The target was the twitching motility protein PilT from Verrucomicrobiales.

Target sequence: MAWVVDSCILLDIALADPQFGSASAQCVASRLADGVVACPVSQIEIVPQFGGQMAQVRHFLKQSGIQHHIDWIEADTEAAADGWAAYVKAKRAGQTLKRPIADIQIGGFALRFQDIITRNPDDFRPWFPGLVIIEP

Starting minibinder sequence: MKRILKYLESSKPYLKKQFSPEQVDEIMRRSREALKKEKLGDSPEDFLKGIEEIHKVIEDVKNQ

The structures and binding effects described here, however plausible, were all computed rather than measured.

Taken on its own, the binder edit H55I was predicted to favor binding. In the binder's third helix, H55 had hydrogen-bonded to the backbone of target D12 and I13 and rested against L15, G21 and S22. Isoleucine gave up those bonds and packed against target A16, P18 and G21, a largely nonpolar patch that probably suited a hydrocarbon side chain. Other contacts shifted too, including a new hydrogen bond from binder E52 to target Q26. This design became the template, the running best on which further edits were made.

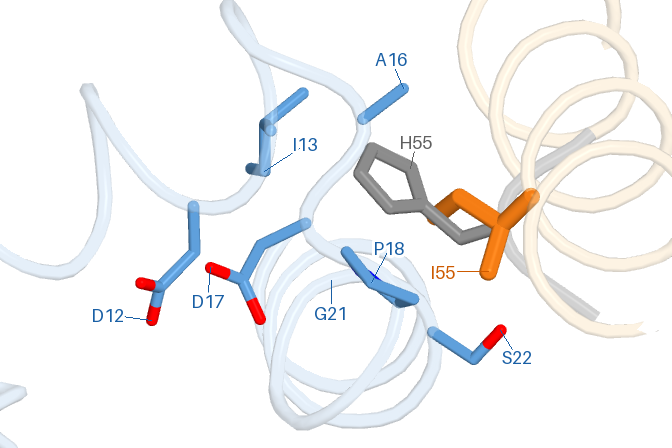
H55I near target D12, I13, A16, P18, G21 and S22, with the old side chain in gray, the new one in orange and target residues in blue. These views use one predicted model apiece and draw its polar contacts as dashes; some don't hold up in repeat predictions, and the text doesn't count them.

For F47A, predicted binding moved sharply downward. The ring of F47, also in the binder's third helix, had lain against target F60, Q63 and S64. With alanine there, the binder could not be placed reliably on the target. A methyl group presumably left too much of this helical surface uncovered, and the template kept F47.

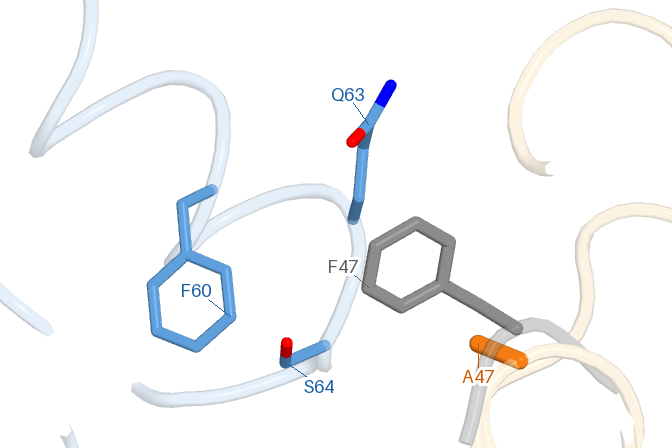
F47A, laid onto the earlier design's pose, beside target F60, Q63 and S64.

F47Y was a predicted gain for binding. Tyrosine kept the packing on target Q63 and S64, though not on F60. In the binder's first helix, Y7 exchanged its backbone hydrogen bond to target A14 for bonds to I13 and A16. A ring with a polar tip may have suited the glutamine and serine, but the new hydroxyl showed no hydrogen bond to the target. Y47 joined I55 in the template.

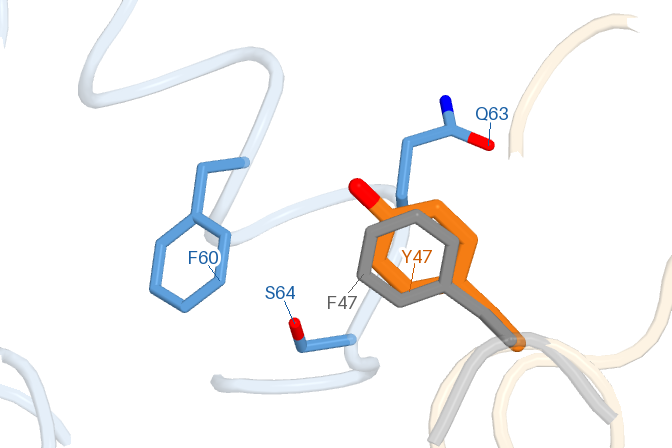
F47Y beside target F60, Q63 and S64.

When Y14Q was examined, predicted binding was essentially unaffected. Y14, in the binder's first helix, had packed on target L15 and hydrogen-bonded to the backbone of Q49, whereas glutamine only grazed L15. The tyrosine's contacts therefore seemed to contribute little. The template stayed as it was.

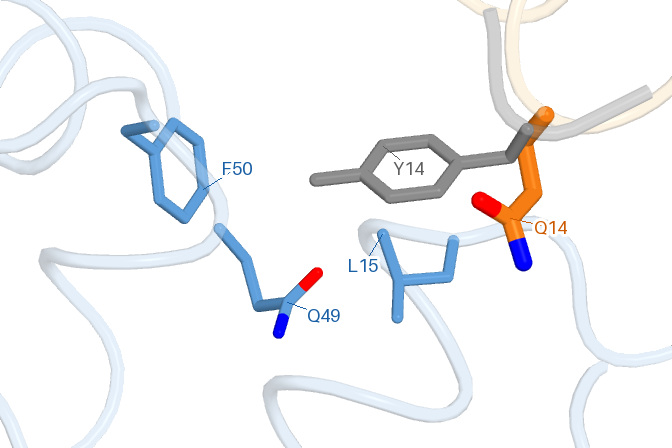
Y14Q near target L15, Q49 and F50.

The Y7H variant was predicted to bind the target less well. Binder Y7 had packed on target A14 and hydrogen-bonded to the backbone of I13 and A16. Histidine bonded to the A14 backbone instead and packed on A14 and F60, while several contacts of the binder's third helix were lost. The shorter side chain probably could not reach the backbone groups that tyrosine had engaged, and Y7 was retained.

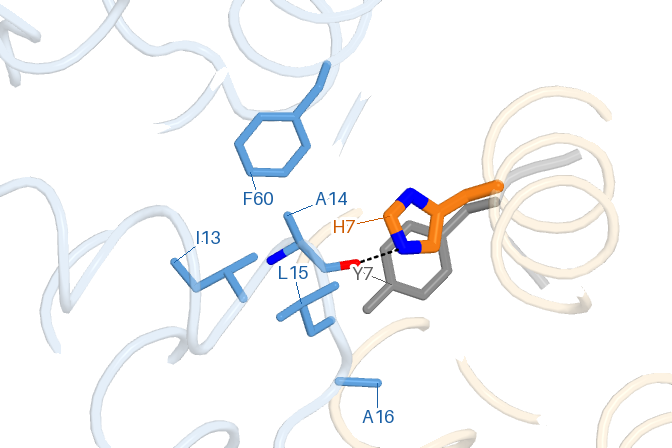
Y7H among target I13, A14, L15, A16 and F60.

With L48M, predicted affinity fell steeply. L48, in the binder's third helix, had sat against target V28, A29, L32 and S64, a mostly hydrophobic helical surface. Methionine reached I13 and A25 but lost L32, as did binder E45. Its flexible, unbranched chain may have fitted less snugly than leucine despite its wider reach. The edit was dropped.

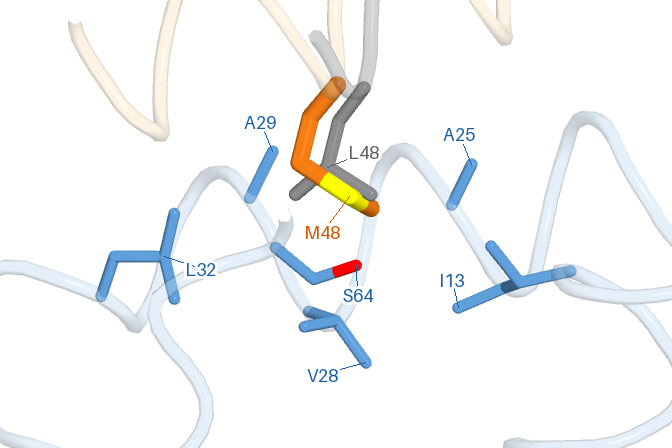
L48M among target I13, A25, V28, A29, L32 and S64.

L48I, taken alone, appeared in the prediction to disfavor binding strongly. Leucine's packing on target V28, A29, L32 and S64 gave way to a complex with no dependable arrangement. Isoleucine has the same composition as leucine but branches closer to the backbone. Together with the methionine result, this suggested that the site required a particular shape as well as hydrophobicity. The template kept L48.

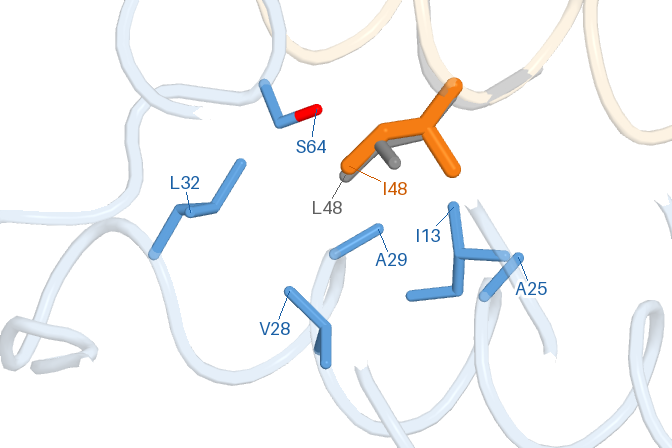
L48I among target I13, A25, V28, A29, L32 and S64.

The predicted effect of K62E on binding was downward. Near the end of the binder's third helix, K62 had leaned on P18 in a target loop, and glutamate scarcely reached that residue. Lysine's longer hydrocarbon stem may have made a better partner for the proline ring, although the edit also reversed the charge. K62 was retained.

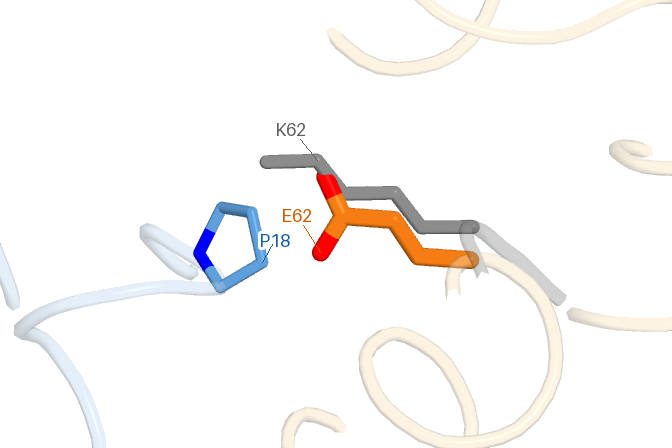
K62E beside target P18.

P44G was a predicted loss for binding. P44, at the start of the binder's third helix, had packed on target S64 and G65, where a helix gives way to a loop. Glycine merely brushed these residues, L32 and Q63, and a new hydrogen bond from binder R3 to the target Q63 backbone did not compensate. Proline probably supplied both a compact packing surface and a rigid helix start, so its removal could have cost both. The template was unchanged.

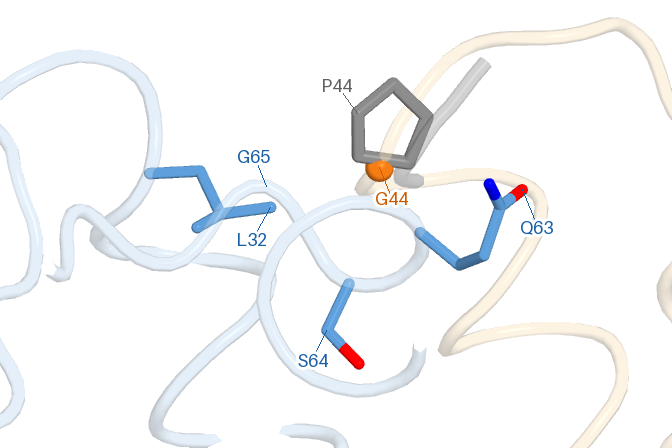
P44G near target L32, Q63, S64 and G65.

P44F was examined next, and predicted binding was greatly diminished. Where proline had nestled against target S64 and G65, phenylalanine left the binder without a credible placement. The large ring may have been too bulky for so close an approach, and, like glycine, it lacked proline's backbone constraint. P44 stayed.

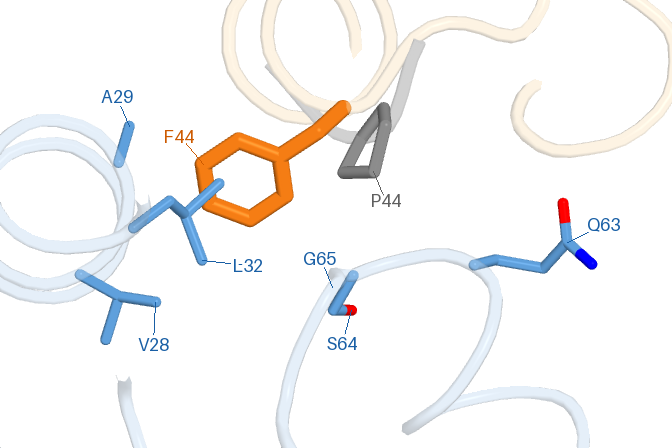
P44F, laid onto the earlier design's pose, near target V28, A29, L32, Q63, S64 and G65.

The K62R variant was predicted to bind far more weakly. Arginine packed on target P18 just as binder K62 had, so the contacts did not explain the result. Since both glutamate and arginine fared worse than lysine, positive charge alone could not account for the preference. The template kept K62.

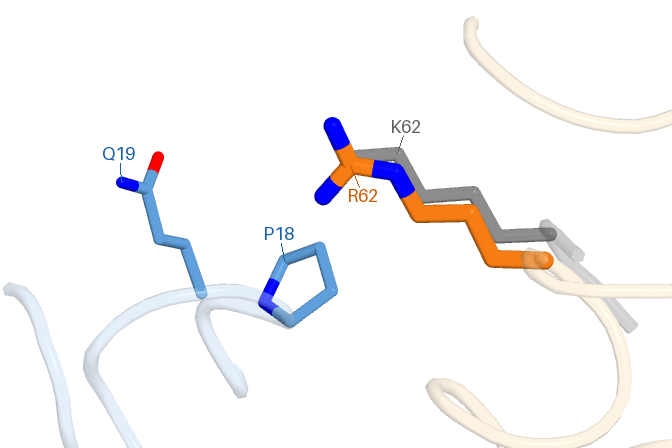
K62R beside target P18 and Q19.

With I55H, predicted affinity dropped sharply. Binder I55 had packed on target A16, G21 and S22, and restoring the original histidine left the binding arrangement uncertain. This agreed with the earlier preference for a nonpolar side chain here. The starting design had nevertheless accommodated histidine, which suggested that its cost depended on the surroundings, now including Y47. I55 was retained.

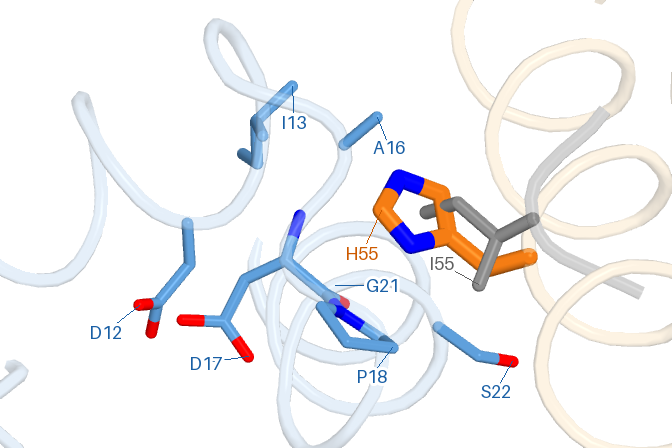
I55H near target D12, I13, A16, P18, G21 and S22.

Considered by itself, I58M was predicted to disfavor binding strongly. I58, in the binder's third helix, had packed on target P18, and the methionine design yielded no trustworthy complex. A compact, branched side chain may have supported the proline ring better than a long, mobile one, although a single substitution could not establish this. The edit was set aside.

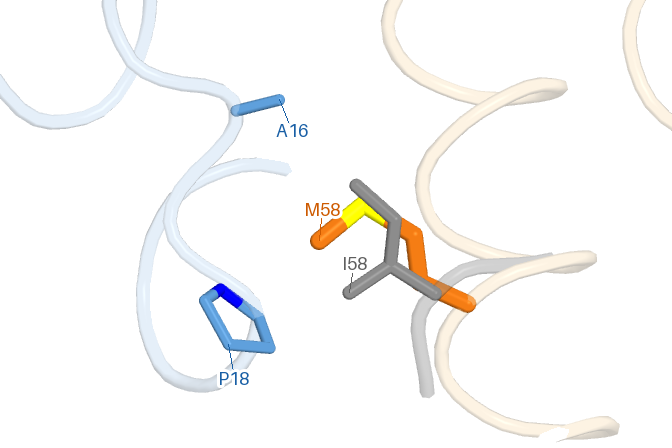
I58M near target A16 and P18.

For Y47Q, the computed change in binding was steeply downward. Binder Y47 had covered target Q63 and S64, and with glutamine no convincing complex emerged. Glutamine offered a polar tip but no broad, flat face, which suggested that the ring was the more important part of tyrosine. The template kept Y47.

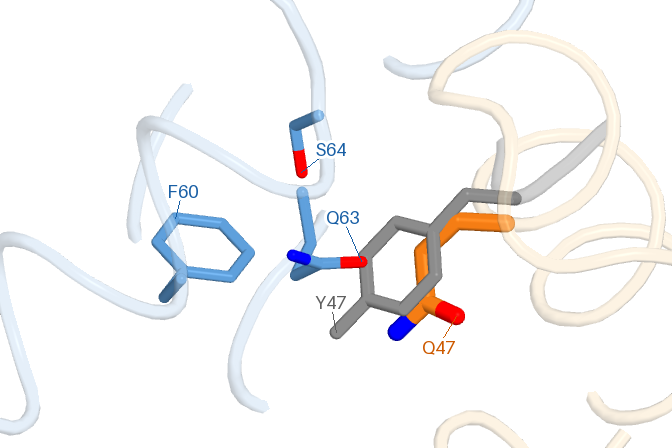
Y47Q beside target F60, Q63 and S64.

S11L was a predicted gain for binding. In the template, S11 of the binder's first helix had made no consistent contact with the target. Leucine reached target L15 and A16, while binder Y7 moved a backbone hydrogen bond from A16 to A14. The larger, nonpolar side chain probably buried hydrophobic surface that serine had left open. L11 was carried forward with Y47 and I55.

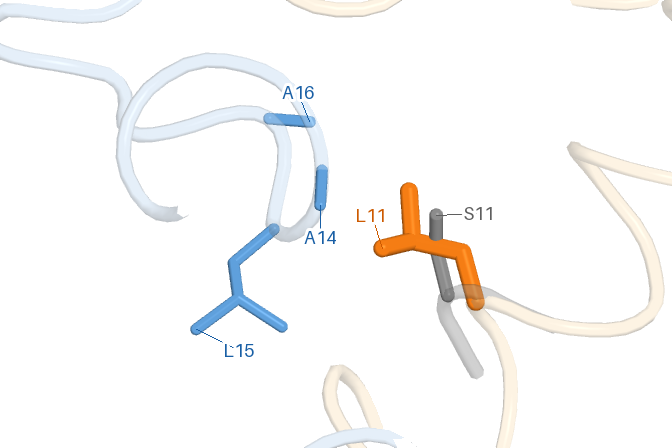
S11L beside target A14, L15 and A16.

When Y47N was examined, predicted binding was severely diminished. In the updated template, binder Y47 had packed on target Q63, but the asparagine design could not be positioned with confidence. This shorter amide, like glutamine, apparently could not replace an aromatic surface. Y47 remained.

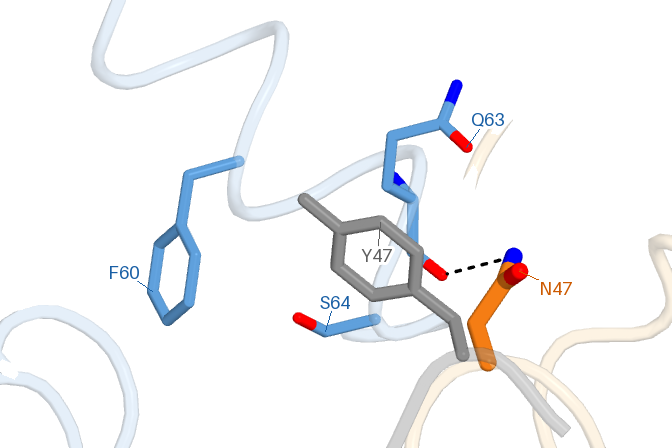
Y47N beside target F60, Q63 and S64.

The Y47R variant was predicted to bind the target much less well. Tyrosine's packing on target Q63 again gave way to an uncertain complex. Arginine is large and has a flat end group, but it is also flexible and charged, so size alone seemed insufficient. Of the residues tried at binder position 47, only the aromatic ones supported a well-defined complex, and the template kept tyrosine.

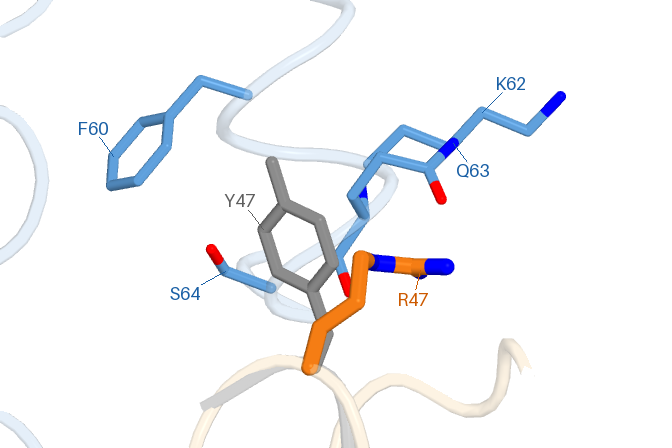
Y47R, laid onto the earlier design's pose, near target F60, K62, Q63 and S64.

With Y14D, predicted affinity declined. Binder Y14 had packed on target L15, which aspartate hardly touched, and binder I58 lost its contact with target P18. Glutamine had given up similar packing without penalty, albeit in an earlier template. The likelier causes were therefore a negative charge beside a hydrophobic residue or aspartate's poor fit in a helix. Y14 was retained.

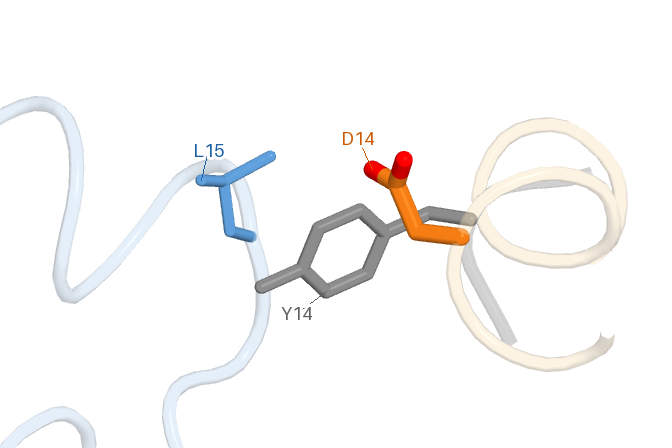
Y14D beside target L15.

In isolation, I55V was predicted to be about neutral for binding. Binder I55 had packed on target A16 and G21, and valine kept both while also touching P18 and S22. The two side chains are nonpolar and branched next to the backbone, which seemed to matter more than their small difference in length. The template kept I55.

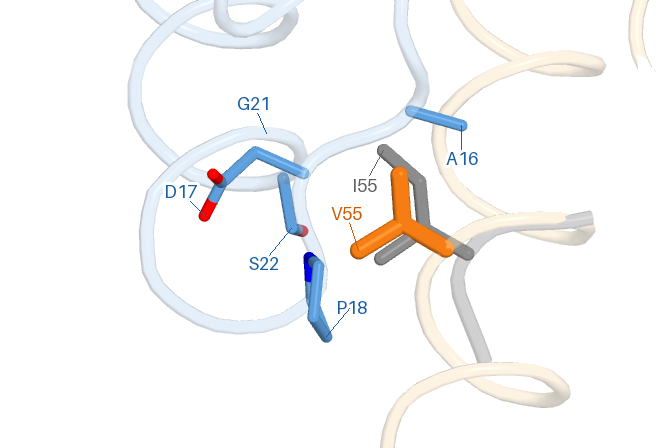
I55V near target A16, D17, P18, G21 and S22.

The best design overall carried S11L, F47Y and H55I. It was predicted to bind far better than the starting design, with a confidently modelled interface.

Final sequence: MKRILKYLESLKPYLKKQFSPEQVDEIMRRSREALKKEKLGDSPEDYLKGIEEIIKVIEDVKNQ

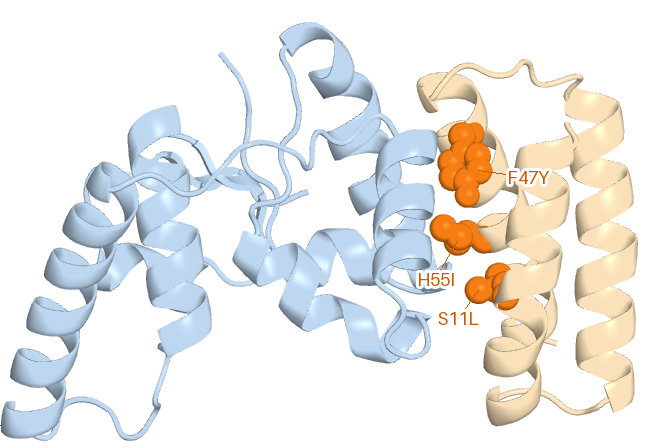
The whole final complex, with the target in pale blue, the binder in pale orange and the side chains that differ from the start as orange spheres.

The predictions favored a binder whose third helix laid closely fitted, mostly nonpolar side chains along the target. They called for proline at binder position 44 against target S64 and G65, an aromatic ring at 47 against Q63, preferably tyrosine, and leucine at 48 against V28, A29 and S64. Target A16 and G21 were best met by isoleucine or valine at binder position 55, and target P18 by isoleucine at 58 and lysine at 62. From the binder's first helix, the predictions favored tyrosine at 7, hydrogen-bonded to the backbone of target I13 and A14, and leucine at 11, covering target L15 and A16. Position 14 was more tolerant, accepting glutamine as well as tyrosine.

The changes to avoid, by the same predictions, were loss of the ring at binder position 47, glycine or phenylalanine at 44, histidine at 7 or 55, and acidic residues at 14 or 62. Even the seemingly conservative L48M, L48I, I58M and K62R carried large predicted penalties, suggesting that this target required the shape of a side chain to match as well as its chemical class.